# A nanobody against a lasso peptide biosynthesis B2 protein

The starting design was a nanobody (VHH) that set all three CDR loops against a bacterial lasso peptide biosynthesis B2 protein. Every structure and binding outcome described here came from computational prediction, not experiment.

Target: MSTLPGQPHSRLRRIRNFLGRPWADKWLFVQAYLLLGVTRLAINTMPFPRLARYFGSRMVETPEDAPVEHLRQARRVAWAIRRASPYTPWNSNCFPQALTAKILLRRRRIPSTLYLGSAIKKDEQILESHAWLRCGSLYVTGGNGRQHFAVLAAFGDDVSDSRTGM

Starting nanobody, numbered sequentially rather than by an antibody scheme: QVQLQESGGGLVQAGGSLRLSCAASGSDFDINVMTWYRQAPGKQREWVATMIIGQPIKYASSVEGRFTLSRDNAKNTVYLQMNSLKPEDTAVYYCNLNLFFYNYWGQGTQVTVSS

This is the structural model for those sequences.
Amino acid sequence: MSTLPGQPHSRLRRIRNFLGRPWADKWLFVQAYLLLGVTRLAINTMPFPRLARYFGSRMVETPEDAPVEHLRQARRVAWAIRRASPYTPWNSNCFPQALTAKILLRRRRIPSTLYLGSAIKKDEQILESHAWLRCGSLYVTGGNGRQHFAVLAAFGDDVSDSRTGM
Amino acid sequence: QVQLQESGGGLVQAGGSLRLSCAASGSDFDINVMTWYRQAPGKQREWVATMIIGQPIKYASSVEGRFTLSRDNAKNTVYLQMNSLKPEDTAVYYCNLNLFFYNYWGQGTQVTVSS
């Protein structure tokens, strides 16, 4: 961390803004931080088919219309993950972010769809993979740049009668 | 665990054809991205062709029109049909299977094109 001109004001503003948030948001930040680690560990230690059992129903997509309360909670989850992910000592890229969002929304019984996709980056001729998560019309994680990727799999929650949490 | 076995390489005269195979075993999903790369001696590994399910197959410009990528789902095998071969196509060809954030590589098969 450097102390360049302007950075002390930016850090103080971020600290002040964070300290002024409700306790529920602060707790959500802590949950996101820890879940980014748990999901990163799971990604690194579990084979894909075993991990995928937790993603939802394969090739099921949740509706794009969602209750306003679901969208409000999804925005809080998006905020928490965005604020936590740069500060983790482990790699909190799109995959652990999407899984963290899925877990947090499932705890709130809010249905979501996890997407896994791939694309070729033409300039480097390298295959890239991407994960993103959608709740209603909101892309909670990984929405920026998703259009470059072909969707290979979607994992949605059942919306009608599911009462079981994870 | 996922294992890849390339086959079909060999020596062929310029203008000839070869068909490379990449057989995958131990995969728990049929949603795979299969890519061929090649590496000539002393050069960096070069992308050749990629098959992404549900998308048009993409080829490197140096091989487009001459190489055809196809898949036999029953055998869990991907084929690279190489026609109109040139000496510049001489390389070790590697099969890569990508299952999103997991990558698996074969050991490679040598293709040599004589003039």
């Amino acid at each position: 961390m450097s102390t360049l001109p302007g950075q002390p004001h930016s850090r103080l503003r971020r600290i002040r803004n964070f300290l002024g948030r409700p306790w529920a948001d602060k707790w959500l930040f802590v949950q996101a931080y820890l879940l980014l680690g748990v999901t990163r560990l799971a990604i690194n230690t579990m084979p894909f088919p075993r991990l995928a059992r937790y993603f939802g129903s394969r090739m099921v997509e949740t509706p794009e219309d969602a209750p306003v309360e679901h969208l409000r909670q999804a925005r809080r989850v998006a905020w928490a993950i965005r604020r936590a992910s740069p500060y983790t000592p482990w790699n909190s890229n799109c995959f652990p972010q999407a899984l963290t969002a899925k877990i947090l929304l499932r705890r709130r019984r809010i249905p979501s769809t996890l997407y896994l996709g791939s694309a070729i980056k033409k300039d480097e001729q390298i295959l890239e993979s991407h994960a993103w998560l959608r709740c209603g019309s909101l892309y909670v994680t990984g929405g920026n740049g998703r259009q470059h990727f072909a969707v290979l799999a979607a994992f949605g929650d059942d919306v009608s009668d599911s009462r079981t949490g994870m | 665990q996922v294992q890849l076995q390339e086959s079909g390489g060999g020596l062929v005269q310029a203008g000839g054809s070869l068909r490379l195979s990449c057989a995958a075993s131990g995969s728990d999903f049929d949603i795979n991205v299969m890519t061929w790369y090649r590496q000539a001696p002393g050069k960096q590994r070069e992308w050749v062709a990629t098959m992404i399910i549900g998308q048009p197959i993409k080829y490197a410009s140096s091989v487009e029109g001459r190489f055809t990528l196809s898949r036999d789902n029953a055998k869990n095998t991907v084929y690279l049909q190489m026609n109109s071969l040139k000496p510049e196509d001489t390389a070790v060809y590697y099969c890569n299977l990508n299952l999103f954030f997991y990558n698996y590589w074969g050991q490679g098969t040598q293709v040599t094109v004589s003039s």

CDR1 lay against the target's Phe48, Arg58 and Leu152, while CDR2 covered strand residues including target Ile120 and Ala150. CDR3 spanned helices and strands: its Phe100 packed on target Phe48, Leu116 and Leu152, and its Phe101 on target Cys94, Phe95 and residues 129–131. Each variant was compared with the parent, the best design at that point.

## The strands and the edge at target Arg58

Asp30Trp/Gln55Arg/Asn98Gln was predicted to bind more weakly. In CDR1, Trp30 added packing on target Phe48, Arg58 and Phe155, and in CDR2, Arg55 stayed on target Ala150. The longer Gln98 in CDR3 lost its predecessor's hydrogen bond to target Ser129, a possible cost.

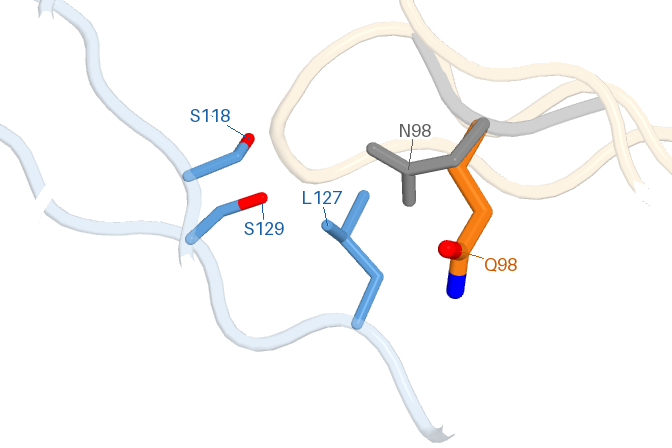
Asn98Gln near target Leu127 and Ser129, with the old side chain gray, the new one orange and target residues blue. Here and below, any dashes link polar atoms that lie close in one sampled model; the text counts only contacts that most of the models share.

Val33His/Phe100Met also gave a predicted loss. His33 in CDR1 touched target Leu152 instead of Leu127. The flexible Met100 left target Phe48 and Leu152 for Phe95 and residues 129–131, losing a backbone hydrogen bond to Ser129 and apparently crowding the binder's Phe101.

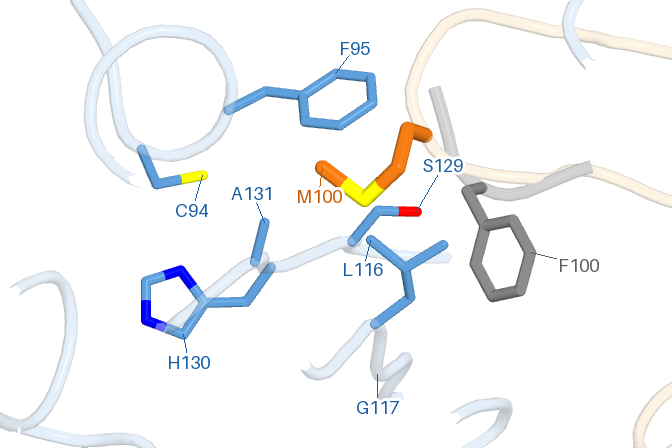
Phe100Met with target Phe95, Leu116 and Ser129.

Asp30Pro was expected to be a stronger binder and became the parent. Both side chains merely grazed target Arg58, but the binder's Asn32 now packed on target Leu152 and hydrogen-bonded to its backbone, and Ile52 reached target Ala119. Proline restricts the backbone and may have settled CDR1.

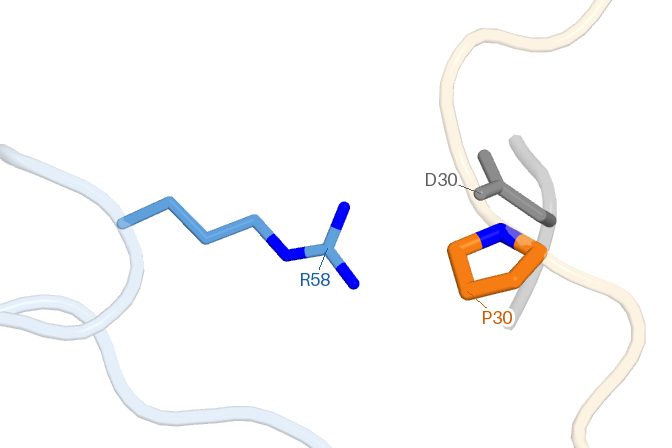
Asp30Pro beside target Arg58.

With Asp28Gln/Pro30Arg came a predicted loss. Both CDR1 positions stayed marginal to target Arg58, while packing elsewhere on target Ile43, Pro49 and Ser118 disappeared. Removing proline's restraint or adding positive charge near an arginine could have been responsible.

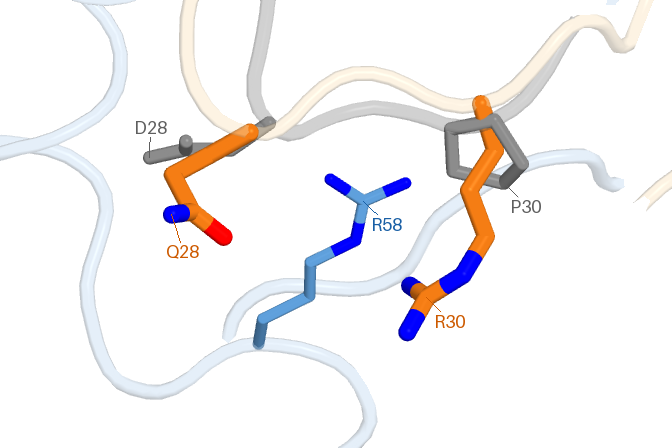
Asp28Gln/Pro30Arg beside target Arg58.

## Target Leu152 and the helical patch

Asn32Leu/Tyr102Phe was predicted to bind more tightly and was carried forward. Leu32 kept the packing on target Leu152 without the hydrogen bond. In CDR3, Phe102 gave up hydrogen bonds to the backbone of target Ile43 and Met46, and added Leu51 and Phe95 to its packing on Ile43 and Phe48. Both surfaces plausibly suited nonpolar partners, though neither substitution was tested alone.

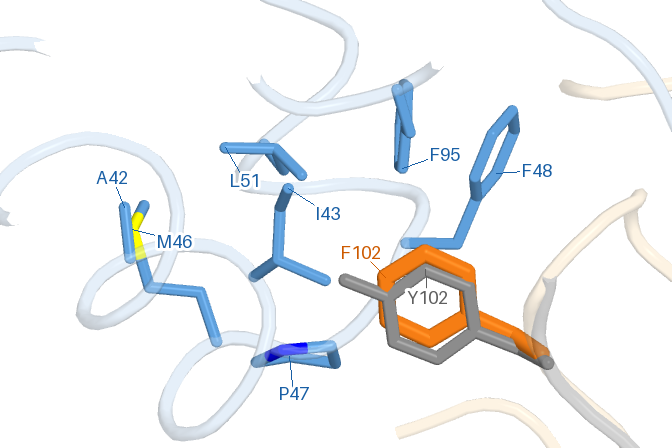
Tyr102Phe among target Ile43, Phe48, Leu51 and Phe95.

Leu32Asn/Ile53Leu/Gln55Arg produced a large predicted loss. Asn32 regained its hydrogen bond, Arg55 made one to the backbone of target His148, and Leu53 in CDR2 stayed peripheral. The binder's Ser27 and Pro30 lost their packing on target Pro49 and Arg58, suggesting that the added hydrogen bonds did not make up for a looser CDR1.

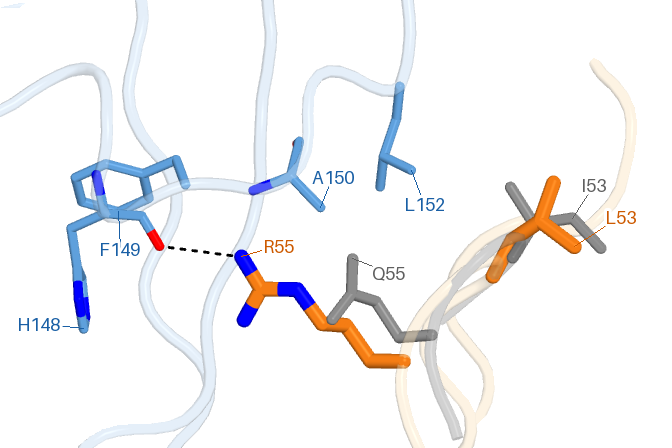
Gln55Arg/Ile53Leu near target His148, Ala150 and Leu152.

Asn98Lys/Phe102Tyr was expected to be a weaker binder. The charged Lys98 only brushed target Leu127, where asparagine had packed. Tyr102 recovered its hydrogen bonds but stopped packing on target Ile43, Leu51 and Phe95, perhaps a poor trade.

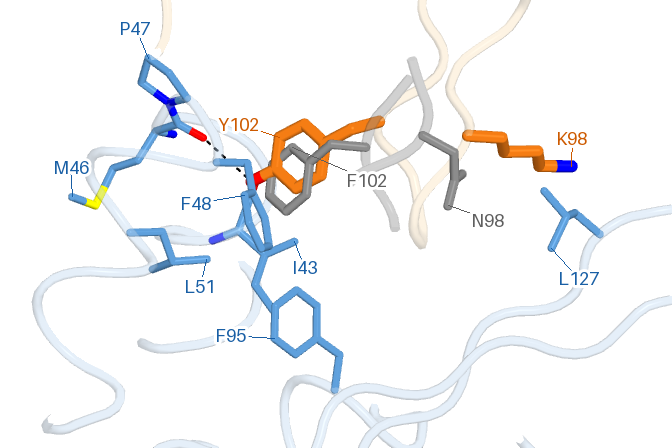
Phe102Tyr/Asn98Lys with target Ile43, Phe48, Leu51 and Leu127.

## The center of CDR3

Thr50Leu/Phe100Gly/Phe102Tyr was predicted to bind much more weakly. Leu50 in CDR2 stayed on target Ile120, and this time Tyr102 kept the parent's packing. Gly100 retained the backbone hydrogen bond to target Ser129 but had no side chain to cover Phe48, Leu116 or Leu152, the likeliest source of the loss.

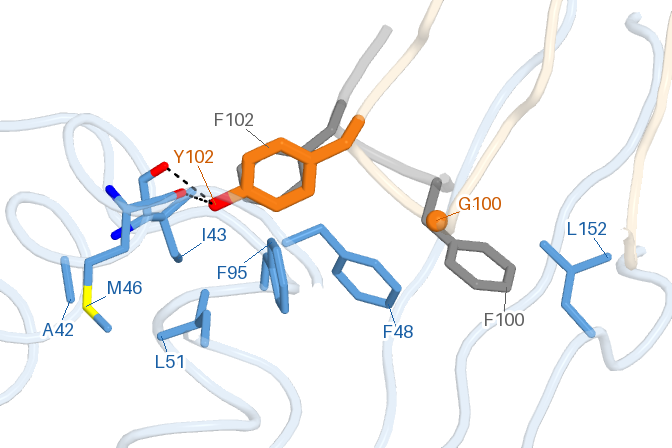
Phe102Tyr/Phe100Gly with target Phe48, Phe95 and Leu152.

Phe100Tyr alone brought a large predicted loss. The ring kept most of its contacts, but the binder's Ser27, Pro30 and Ile52 lost packing. The added hydroxyl may have been hard to accommodate among nonpolar neighbors, disturbing the fit farther away.

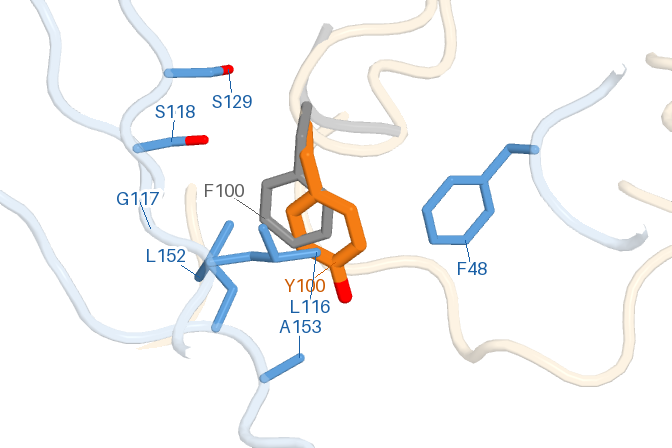
Phe100Tyr among target Phe48, Leu116 and Leu152.

## Around target Phe48

Ser27Gly/Val33Ile/Tyr104Phe was expected to be a far weaker binder. Ile33 added contact with target Leu152, but Gly27 largely withdrew from target Pro49, and the binder's Phe29 left target Phe48, Arg58 and Phe155. In CDR3, Phe104 lacked the hydroxyl to keep tyrosine's hydrogen bond to the backbone of target Phe48.

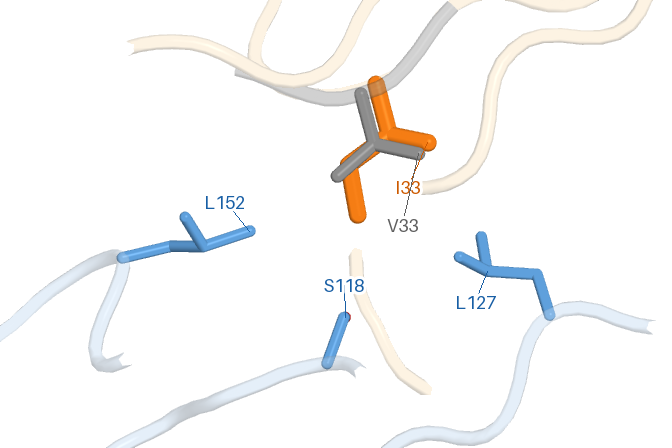
Val33Ile near target Leu127 and Leu152.

For Leu32Ser/Tyr104Met, the predicted loss was again large. The variant could not be placed on the target with confidence, so its contacts were unknown. The residues it replaced had packed on target Leu152 and hydrogen-bonded to target Phe48.

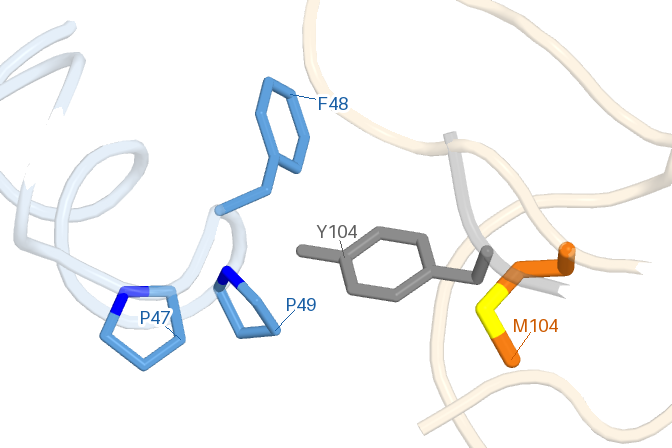
Tyr104Met with target Pro47, Phe48 and Pro49.

Phe100Leu/Phe101Leu/Tyr104His was predicted to bind far more weakly. Leu100 moved onto target Phe95 and residues 129–131, formerly covered by the binder's Phe101, while Leu101 touched only target Ile43. His104 held no lasting contact. Reduced aromatic packing and the missing hydrogen bond could both have contributed.

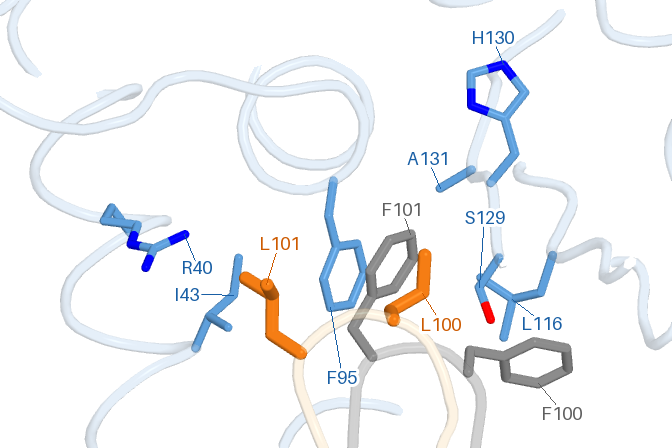
Phe100Leu/Phe101Leu with target Ile43, Phe95 and Ser129.

Asp28Tyr resulted in a large predicted loss. Aspartate had made no stable contact, tyrosine just grazed target Arg58, and the binder's Ser27 came off target Pro49. These small contact changes did not explain the size of the effect.

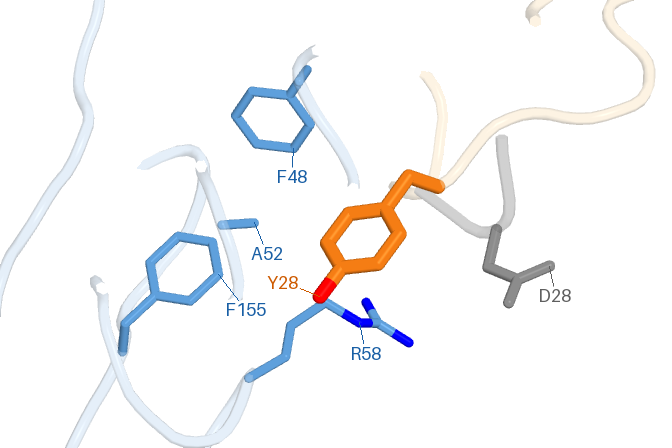
Asp28Tyr near target Phe48, Arg58 and Phe155.

## CDR2, CDR3 and their target partners

Gln55Arg/Lys58Tyr/Phe101Asp gave a predicted gain and became the parent. Arg55 hydrogen-bonded to the backbone of target His148, and Tyr58 in CDR2 packed on target Ile120 as lysine had. Asp101 formed a salt bridge with target Arg40 and touched Ile43, while the binder's Phe100 shifted into the vacated site on target Phe95 and residues 129–131. Charge pairing with that site still filled was a plausible explanation, but no substitution was isolated, and Arg55 had also appeared in two variants with predicted losses.

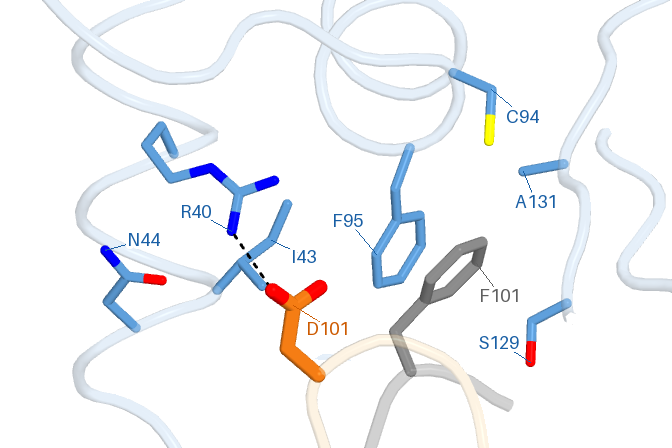
Phe101Asp with target Arg40, Ile43 and Phe95.

Leu99Trp was expected to be a weaker binder. The larger CDR3 side chain kept target Phe48 and Leu152 and added Leu116, but the binder's Val33 lost target Leu152 and Phe102 lost target Ile43. Its bulk probably displaced these neighbors.

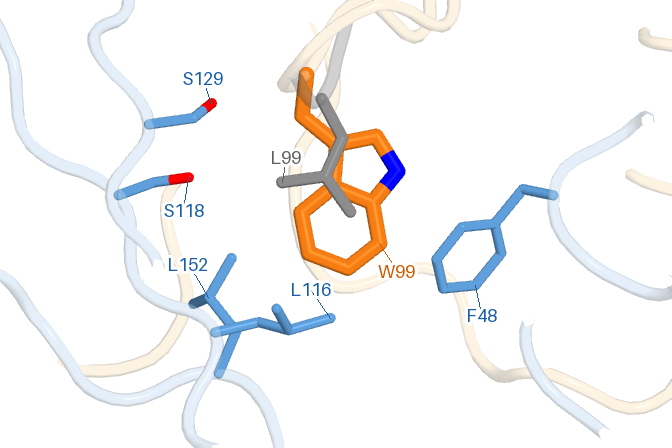
Leu99Trp among target Phe48, Leu116 and Leu152.

## What the target favored

The best design carried Asp30Pro/Asn32Leu/Gln55Arg/Lys58Tyr/Phe101Asp/Tyr102Phe. It was predicted to bind far more tightly than the starting design, with a confidently modelled interface.

Final nanobody: QVQLQESGGGLVQAGGSLRLSCAASGSDFPILVMTWYRQAPGKQREWVATMIIGRPIYYASSVEGRFTLSRDNAKNTVYLQMNSLKPEDTAVYYCNLNLFDFNYWGQGTQVTVSS

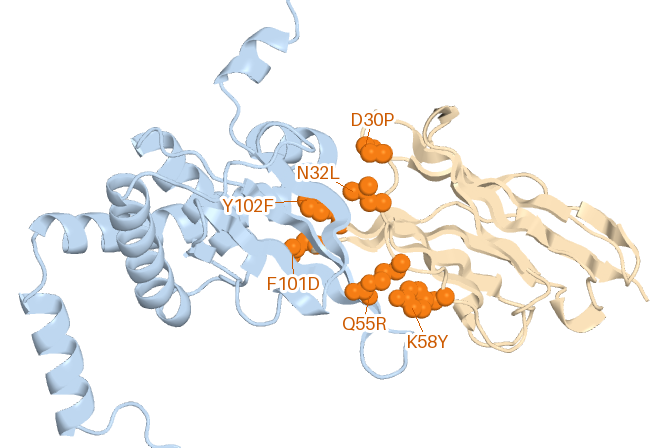
The final complex, with the target pale blue, the binder pale orange and side chains that differ from the start as orange spheres.

The predictions favored a closely fitted nonpolar core. In the binder, this meant phenylalanine at 100 against target Phe95 and Leu116, leucine at 99 between target Phe48 and Leu152, and proline at 30 in CDR1. With less direct evidence, they also favored leucine at 32 on target Leu152 and phenylalanine at 102 on the helical patch around target Ile43 and Leu51.

Around that core, the favored design placed an acid at 101 opposite target Arg40, and used Arg55 and Tyr104 to hydrogen-bond to the target backbone. Every variant that replaced Asn98, Phe100 or Tyr104 gave a predicted loss, although most carried other substitutions too. The clearest things to avoid were a hydroxyl on the ring at 100, extra bulk at 99 and tyrosine at 28.